A phenylalanine on a loop of the putative isomerase YddE stood out in this binding site: side chains from two helices of the starting 71-residue minibinder gathered around its ring. Every structure and outcome described here came from a computer model's assessment of the interface, and none was measured.

The target, YddE: MRMYQVDAFTDQLFAGNPAAVLVLEDWLPDDLMLAITQENNLAETAFVKPRPDGAWDLRWFAPAHEVNFCGHATLATAHILLTKQGAASDLVFHTRVGELKVSKEAQGYRLDIPRLVPEAVESLPNEFADIFPAPPSSIFRNFENFFVDLGSADAVRSFEPDFAAIAKLGPVGLVVTGADTEEARADFVSRYFAPGAGIPEDPVTGSIHATLVPYWAEKLGRNRLMACQASMRGGWLDCELTEKRVLLAGDAVTFMEATIFLPDTV

The starting binder: GEEISPEFIRAYLRGIMSSPAVPEELREEARAIFDAMEEGVSPELVQEGYELLRNFFDSFPAEAVAKFRWY

In silico complex, binder last:
Amino acid sequence: MRMYQVDAFTDQLFAGNPAAVLVLEDWLPDDLMLAITQENNLAETAFVKPRPDGAWDLRWFAPAHEVNFCGHATLATAHILLTKQGAASDLVFHTRVGELKVSKEAQGYRLDIPRLVPEAVESLPNEFADIFPAPPSSIFRNFENFFVDLGSADAVRSFEPDFAAIAKLGPVGLVVTGADTEEARADFVSRYFAPGAGIPEDPVTGSIHATLVPYWAEKLGRNRLMACQASMRGGWLDCELTEKRVLLAGDAVTFMEATIFLPDTV
Amino acid sequence: GEEISPEFIRAYLRGIMSSPAVPEELREEARAIFDAMEEGVSPELVQEGYELLRNFFDSFPAEAVAKFRWY
């Protein structure tokens, strides 16, 4: 069986967020798909199969379980379908969270996600006293994360996360973000921590941009923004705020094309 | 606009209401909102579903919510 490994949200190998991609004719048993994912030991493995209507069925697995959404693995899948499978330039994925659309750009691929309005936080979480040396003054949230504007890209890049302290937020994650200089390629930078959910720092996270893009578009007065997620691996997202959606464009690079050997179906 | 997709909310409610790891009271609340949305979507129902989802993340252990995270 053919398997690919792709670095998503980057044009450079060993950057972005890696995902495995398998293009199937029919679903494998769920326990076999989970076993393949655990063998790969990447953040996610994507499994995709064609539909009769020309769309695709897409599922994502983390080593612990199947997940409801993975932006970078969706981008990785689009890259493989368009470069290895002869797919059309506009892809529709049927997923457990509904339809996802990915289109080919001049460079890279564009994913369409919902907006998640930045919500006011009425009081600082008590746990922030152990996370930040001084109480932050610029915080907001969505359903699954707190967001802290540290005031600059330099503050984000130099931030030293205490994962044990952040894990006290439980499954709620923490995003730190800041505007970059006018001379920089990025308009804003971010880093994402969810150690309470088993992810110390995620290299590139599409979903946090559902909230970051509305926040920065308002603050910077523009609807088209370049984002950098400034993890050790780093990643780049060309973001566009539309009336109802967030569009995230990024590149992808194939690291590996492999033949894998599987046991008989159980 | 800052509208939350009804499709997004519906998918998460379906996951919550069908998960044995989720307490029955919350599953029943999710089912009630899901069923109401199937009869007719409104901004008020979408917001009610979103608030349930946020309360779920805030109130429940990491192992209960981990598979519902958006990556």
């Amino acid at each position: 069986m053919r398997m690919y490994q792709v670095d998503a949200f980057t044009d450079q190998l060993f950057a972005g967020n890696p995902a495995a991609v398998l293009v199937l004719e029919d679903w494998l048993p769920d326990d076999l798909m989970l076993a393949i994912t655990q063998e790969n030991n990447l953040a996610e493995t994507a499994f995709v199969k064609p539909r009769p209507d020309g769309a695709w069925d897409l599922r994502w697995f983390a080593p612990a379980h199947e997940v409801n959404f993975c932006g970078h693995a969706t981008l990785a899948t689009a890259h493989i379908l368009l470069t290895k499978q002869g797919a059309a330039s506009d892809l529709v994925f049927h997923t457990r969270v509904g339809e996802l659309k990915v289109s080919k750009e001049a460079q890279g691929y564009r994913l369409d996600i919902p907006r998640l309005v930045p919500e006011a936080v009425e009081s600082l979480p008590n746990e922030f006293a152990d996370i930040f040396p001084a109480p932050p003054s610029s915080i907001f949230r969505n359903f699954e994360n707190f967001f802290v504007d540290l005031g600059s890209a330099d503050a984000v890049r130099s931030f030293e996360p205490d994962f044990a302290a952040i894990a006290k937020l439980g499954p709620v994650g923490l995003v730190v973000t800041g505007a970059d200089t006018e001379e920089a390629r990025a308009d804003f930078v971010s880093r994402y921590f969810a150690p309470g959910a088993g992810i110390p720092e995620d290299p590139v996270t599409g979903s946090i941009h559902a909230t970051l893009v509305p926040y920065w578009a308002e603050k910077l007065g523009r609807n088209r923004l370049m984002a950098c997620q400034a993890s050790m691996r780093g990643g780049w997202l060309d973001c566009e705020l539309t009336e109802k959606r967030v569009l995230l464009a990024g590149d992808a690079v194939t690291f590996m094309e492999a033949t894998i050997f599987l046991p008989d179906t159980v | 606009g800052e509208e939350i997709s009804p499709e997004f909310i519906r998918a998460y409610l379906r996951g919550i209401m069908s998960s044995p790891a989720v307490p029955e009271e919350l599953r029943e609340e999710a089912r009630a909102i899901f069923d109401a949305m199937e009869e007719g979507v409104s901004p008020e129902l979408v917001q009610e579903g979103y608030e349930l989802l946020r309360n779920f993340f805030d109130s429940f252990p990491a192992e209960a919510v981990a598979k519902f995270r958006w990556y």

That ring belonged to the target's Phe143. Nearby, the binder's tail of Arg69, Trp70 and Tyr71 formed hydrogen bonds with the target. Each variant was made from the parent sequence, meaning the best design up to that point, and compared with it.

## Variant 1: D58Q/A62M/R69F

The combination D58Q/A62M/R69F ranked lower and was discarded. In the parent sequence, Asp58 formed a salt bridge with target Arg141, and Ala62 rested against target Pro171. Arg69 hydrogen bonded to the target's Asn145 and Tyr192 and to the backbone of its Glu144 and Pro171.

The variant could not be placed reliably on the target. A phenyl ring cannot supply arginine's hydrogen bonds, which made R69F a plausible cause, but the lost charge at 58 or added bulk at 62 may also have mattered.

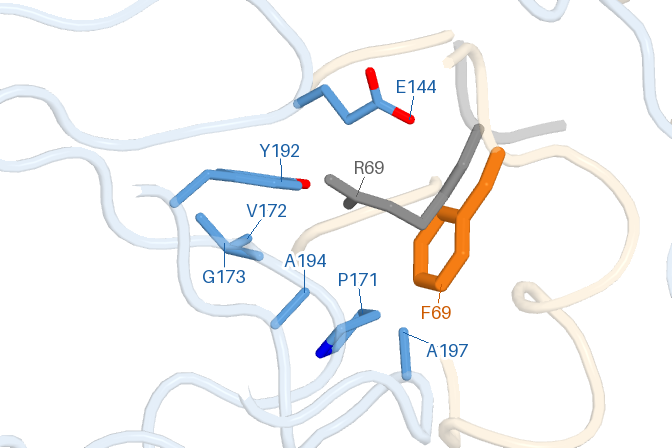
The R69F edit, with the old side chain in gray, the new one in orange, and target residues including Glu144, Pro171 and Tyr192 in blue. These views use one predicted model apiece and draw its polar contacts as dashes; the text counts only contacts that most of the models share.

## Variant 2: R69K

R69K alone brought a predicted gain and entered the parent sequence. Lysine kept arginine's hydrogen bond partners and added a salt bridge with target Glu144. Both it and the binder's Ala66 also came into contact with target Ala197. Lysine's compact charged tip probably fitted among these polar groups more comfortably than arginine's broad, flat one.

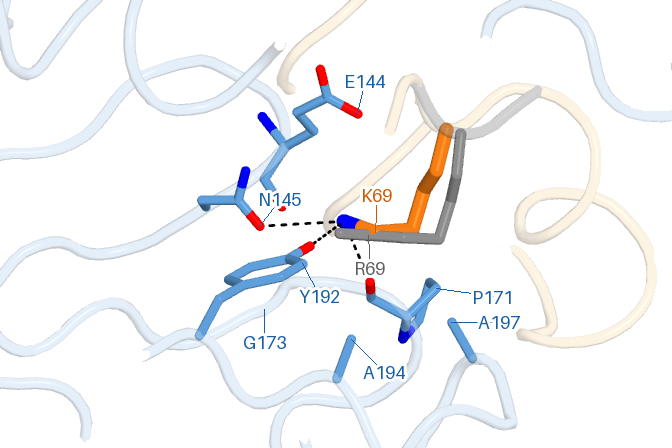
R69K among the target's Glu144, Asn145, Pro171, Tyr192 and Ala197.

## Variant 3: F8P/A11I

With F8P/A11I in the first helix, the ranking was essentially unchanged, and neither edit was kept. Proline retained Phe8's contacts with target Pro114 and Leu116 but did not reach Ala210. Isoleucine at 11 touched target Val97, as alanine had, and extended to Pro114. The edits could each have been neutral, or their effects could have cancelled.

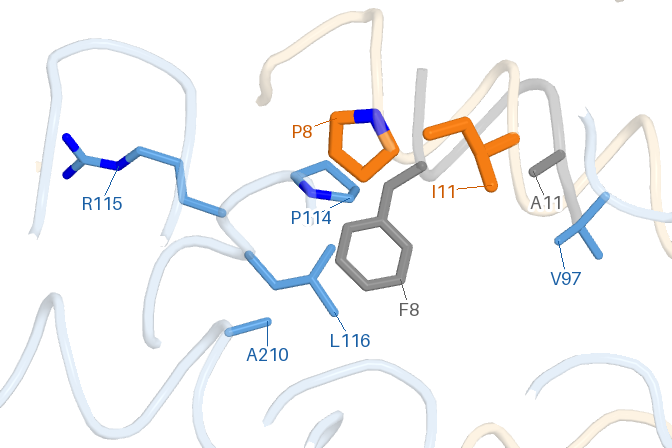
F8P/A11I beside the target's Val97, Pro114, Leu116 and Ala210.

## Variant 4: S5N/Y12H/W70F

The S5N/Y12H/W70F variant ranked higher and became the parent sequence. Ser5 had touched target Pro114 and shared a backbone hydrogen bond with Arg115, whereas Asn5 bonded to the target backbone at both Arg115 and Lys244. His12 did what tyrosine had done, lying against target Phe143 and hydrogen bonding to Glu144.

In the tail, Phe70 preserved tryptophan's contacts with the target's Phe69 and Val97 and added Asn68, which also gained a backbone hydrogen bond with binder Lys67. A smaller ring may have let the tail settle better, though the gain could not be assigned to any one edit.

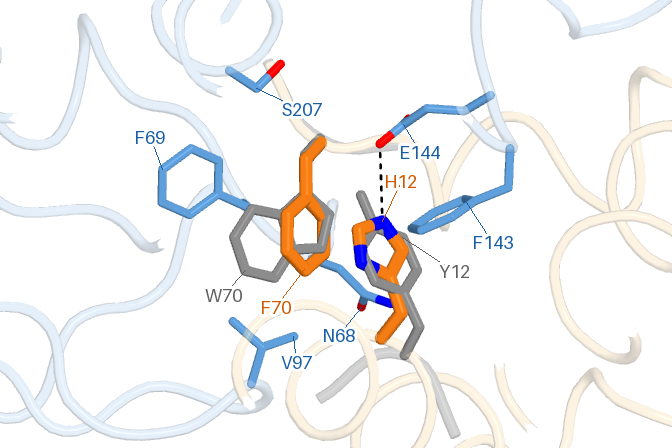
W70F and Y12H with the target's Asn68, Phe69, Val97, Phe143 and Glu144.

## Variant 5: K67A

K67A made no real difference to the ranking, so lysine stayed. Alanine at this position in the fourth helix still touched target His65 and kept the backbone hydrogen bond with target Asn68. Main-chain bonds do not require a long side chain, which likely explained why the lysine was dispensable.

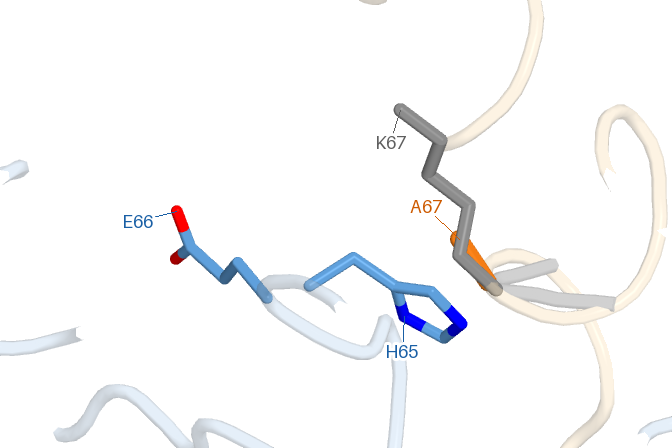
K67A next to the target's His65 and Glu66.

## Variant 6: G15L

A predicted gain followed G15L, and the edit was carried forward. Glycine, in the first helix, had only grazed the target's Asn68, Arg96 and Val97, while leucine settled against Asn68. Contacts shifted along the helix too, with binder Phe8 leaving the target's Phe143 and Ala210 for its Phe69.

Leucine may have filled a gap at the interface. It also favors a helix much more than glycine does, so it may have steadied this segment.

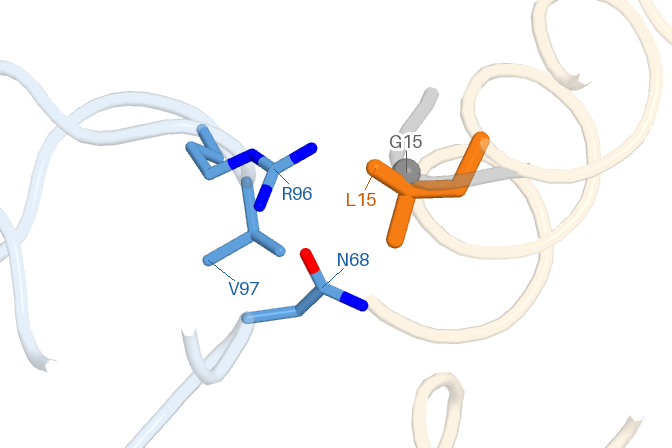
G15L facing the target's Asn68, Arg96 and Val97.

## Variant 7: F57V/A66F/K69N

F57V/A66F/K69N produced a large predicted loss and was dropped. In the parent sequence, Phe57 lay against target Phe143 and Glu144, Ala66 sat by target Ala197, and Lys69 held its hydrogen bonds and salt bridge.

No trustworthy arrangement of the new complex emerged, leaving only chemical inference. Valine offered less surface, phenylalanine could have crowded a spot suited to alanine, and asparagine lacked lysine's reach and charge. Any of these could have contributed.

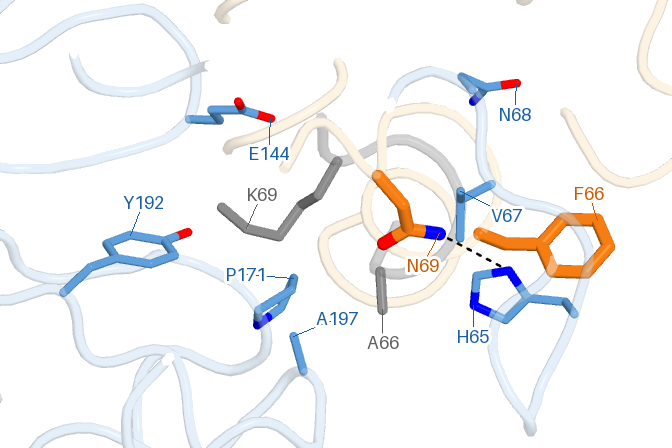
K69N and A66F with target residues including His65, Glu144, Pro171, Tyr192 and Ala197.

## Variant 8: S18E

The S18E variant ranked about level with the parent sequence and was not adopted. Neither serine nor glutamate at this first-helix position made a lasting contact with the target, so the new charge apparently had no partner to work with.

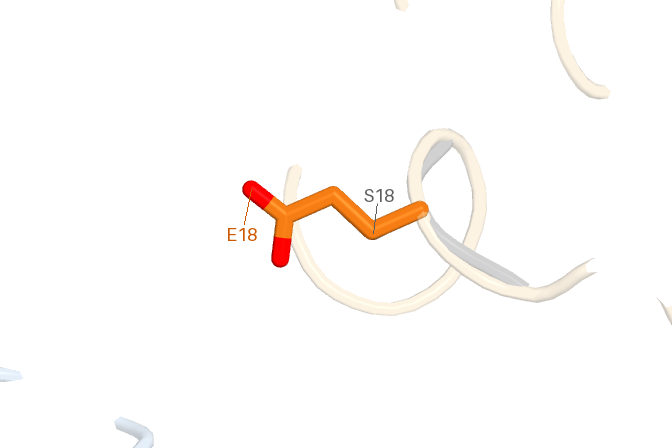
S18E, with no target residue near enough to be drawn.

## Variant 9: L53Q

L53Q ranked lower, and leucine was retained. Both side chains reached target Phe143 from the third helix, and the variant even added contacts, from binder Ile4 to target Val117 and from binder Phe70 to target Phe143. The likelier explanation lay in the kind of contact: leucine offers an aromatic ring a nonpolar surface, while glutamine's amide is costly to withdraw from water without a hydrogen bond in return.

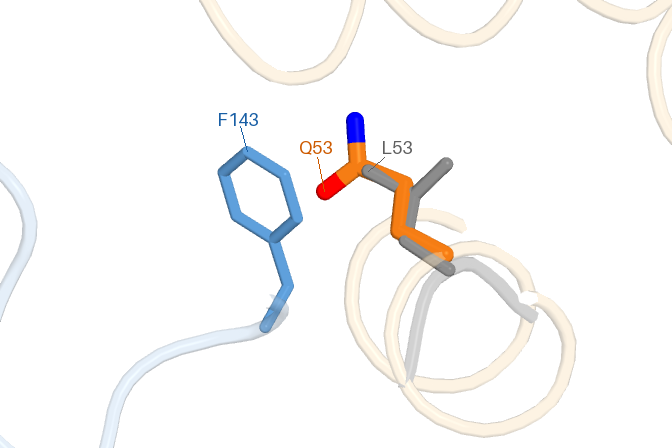
L53Q beside the target's Phe143.

## Variant 10: H12F

The single edit H12F ranked far lower and was rejected. Phenylalanine touched target Phe143 just as histidine had. Elsewhere, binder Glu7 lost contact with target Pro114, and binder Phe8 moved from the target's Phe69 to its Phe143.

Histidine and tyrosine at 12 had both hydrogen bonded to target Glu144 in earlier models, suggesting that this position suited a ring with a polar group. That bond was absent from the immediate parent's model, however, so the contacts did not fully explain the size of the loss.

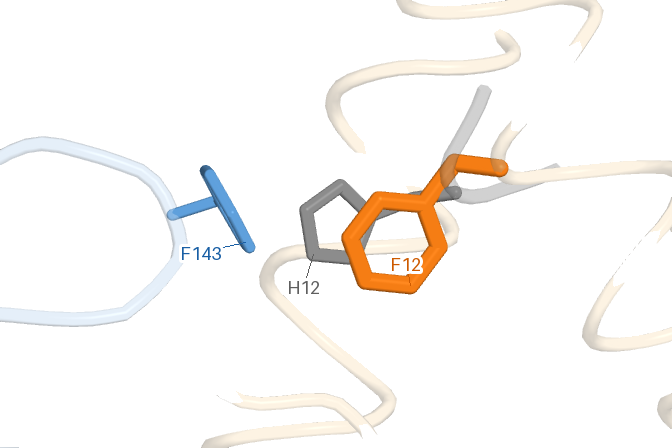
H12F alongside the target's Phe143.

## Variant 11: I4L

I4L left the ranking about where it was, and the parent sequence stood. Either side chain, on the binder's opening loop, only brushed target Val117. Swapping similar hydrophobic residues at such a light contact seemed to matter little.

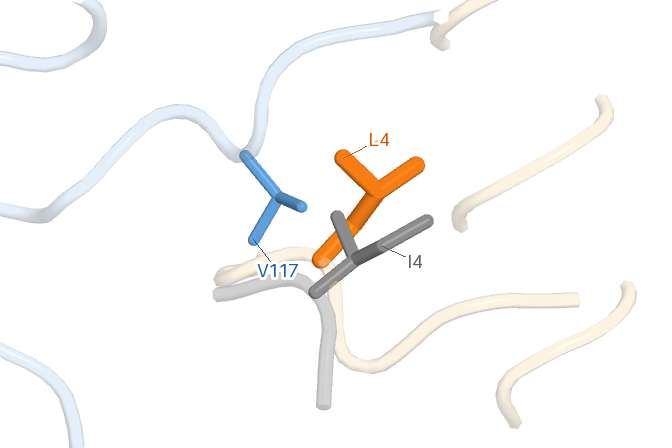
I4L near the target's Val117.

## Variant 12: Y71H

Y71H, at the binder's C-terminus, gave a predicted loss and was set aside. Tyrosine had rested against the target's Tyr192 and Ile199, with backbone hydrogen bonds to its Phe69, Gly206 and Ser207. Histidine instead touched the target's Glu44, Val67 and Cys70, hydrogen bonding to Glu44, and the backbone bond to Gly206 disappeared. The new polar contact apparently did not make up for the larger ring's packing.

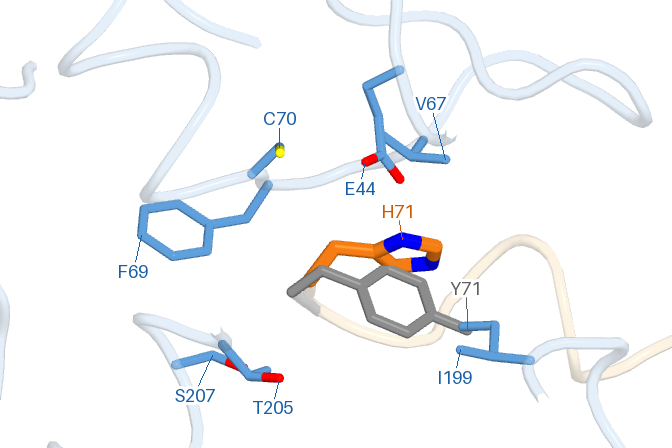
Y71H among target residues including Glu44, Val67, Cys70, Ile199 and Ser207.

## Variant 13: E7I/A62K/Y71L

Together, E7I/A62K/Y71L ranked far lower, and none was carried forward. Ile7 kept contact with target Pro114 and added Val97, but gave up glutamate's salt bridge with target Arg245. Lys62 lost alanine's contact with target Pro171. Leu71 maintained tyrosine's backbone bonds and its contact with target Ile199, yet no longer reached Tyr192. Each edit removed something, and their shares in the loss could not be separated.

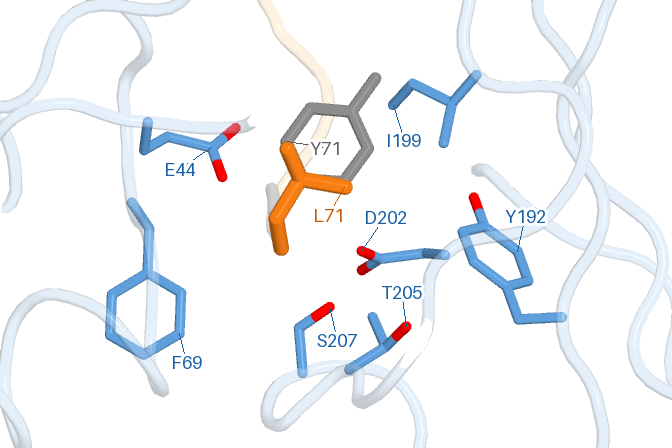
Y71L with target residues including Phe69, Tyr192, Ile199 and Ser207.

## Variant 14: L15F

L15F was roughly a tie, so leucine remained. The ring spread beyond target Asn68 to Arg96 and Val97, while binder Lys67 lost its backbone hydrogen bond to Asn68. Leucine may already have supplied whatever glycine lacked here, leaving little for extra bulk to add.

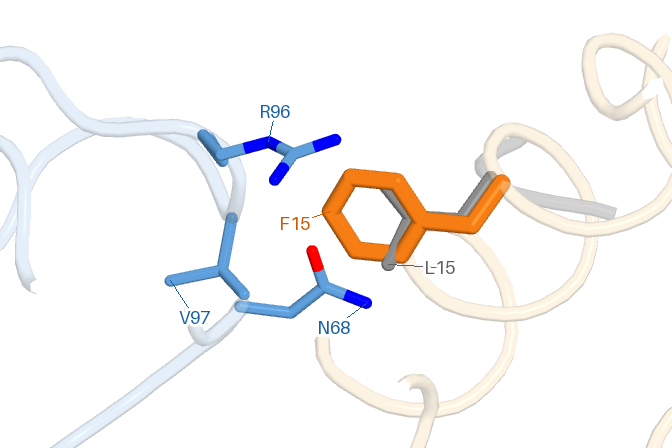
L15F opposite the target's Asn68, Arg96 and Val97.

## Variant 15: R14H

The ranking held steady with R14H, which was not kept. Arg14, in the first helix, had hydrogen bonded to the backbone of target Arg96, whereas histidine found no consistent partner. The bond was probably worth little, as often happens when a flexible side chain competes with water.

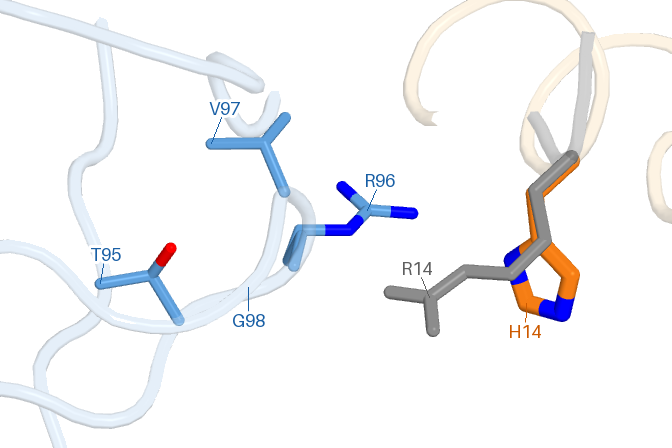
R14H by the target's Thr95, Arg96, Val97 and Gly98.

## Variant 16: F8P/R54L

F8P/R54L ranked higher, and both edits joined the parent sequence. Phe8 had touched the target's Phe69, Ile113, Pro114 and Leu116, of which proline kept only Pro114. Leu54, in the third helix, gave up arginine's salt bridge with target Glu119 but stayed against Arg141 and Phe143. Hydrogen bonds returned between binder His12 and target Glu144, and between binder Asn5 and the backbone of target Arg115.

Leucine may have improved the nonpolar surroundings of Phe143, and proline, near the start of its helix, may have helped that helix seat. F8P had shown no gain alongside A11I, but that was in a different parent sequence, so neither edit could take sole credit.

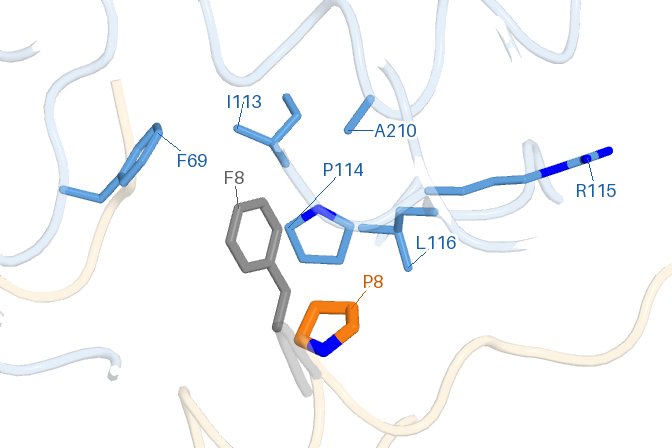
F8P with the target's Phe69, Ile113, Pro114 and Leu116.

## What the target wanted

Variant 16 was the best design overall and ranked far higher than the start. It carried S5N/F8P/Y12H/G15L/R54L/R69K/W70F, and its interface was predicted with confidence.

Its sequence: GEEINPEPIRAHLRLIMSSPAVPEELREEARAIFDAMEEGVSPELVQEGYELLLNFFDSFPAEAVAKFKFY

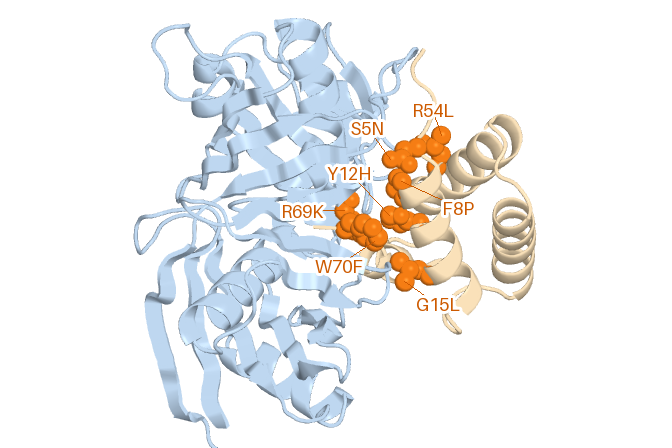
The whole final complex, with the target in pale blue, the binder in pale orange, and side chains that differ from the start as orange spheres.

The predictions favored a largely nonpolar collar around target Phe143, built from the binder's Ile9, Tyr50, Leu53, Leu54 and Phe57. Beside it, position 12 suited a ring able to hydrogen bond to target Glu144, such as histidine. Position 15 did better with a hydrophobic side chain against target Asn68 than with glycine, and leucine was enough.

In the binder's tail, the predictions preferred lysine at 69 for the polar groups of target Glu144, Asn145, Pro171 and Tyr192. The best design paired it with phenylalanine at 70, against target Phe69 and Val97, and tyrosine at 71, against target Tyr192 and Ile199, both also held by backbone hydrogen bonds.

Binder positions 4, 14, 18 and 67 were indifferent to the edits tried. For predicted binding, the clearest things to avoid were a polar amide at 53, a purely nonpolar ring at 12 and histidine at 71. Variants with an uncharged residue at 69 or leucine at 71 also ranked lower, though always in company with other edits.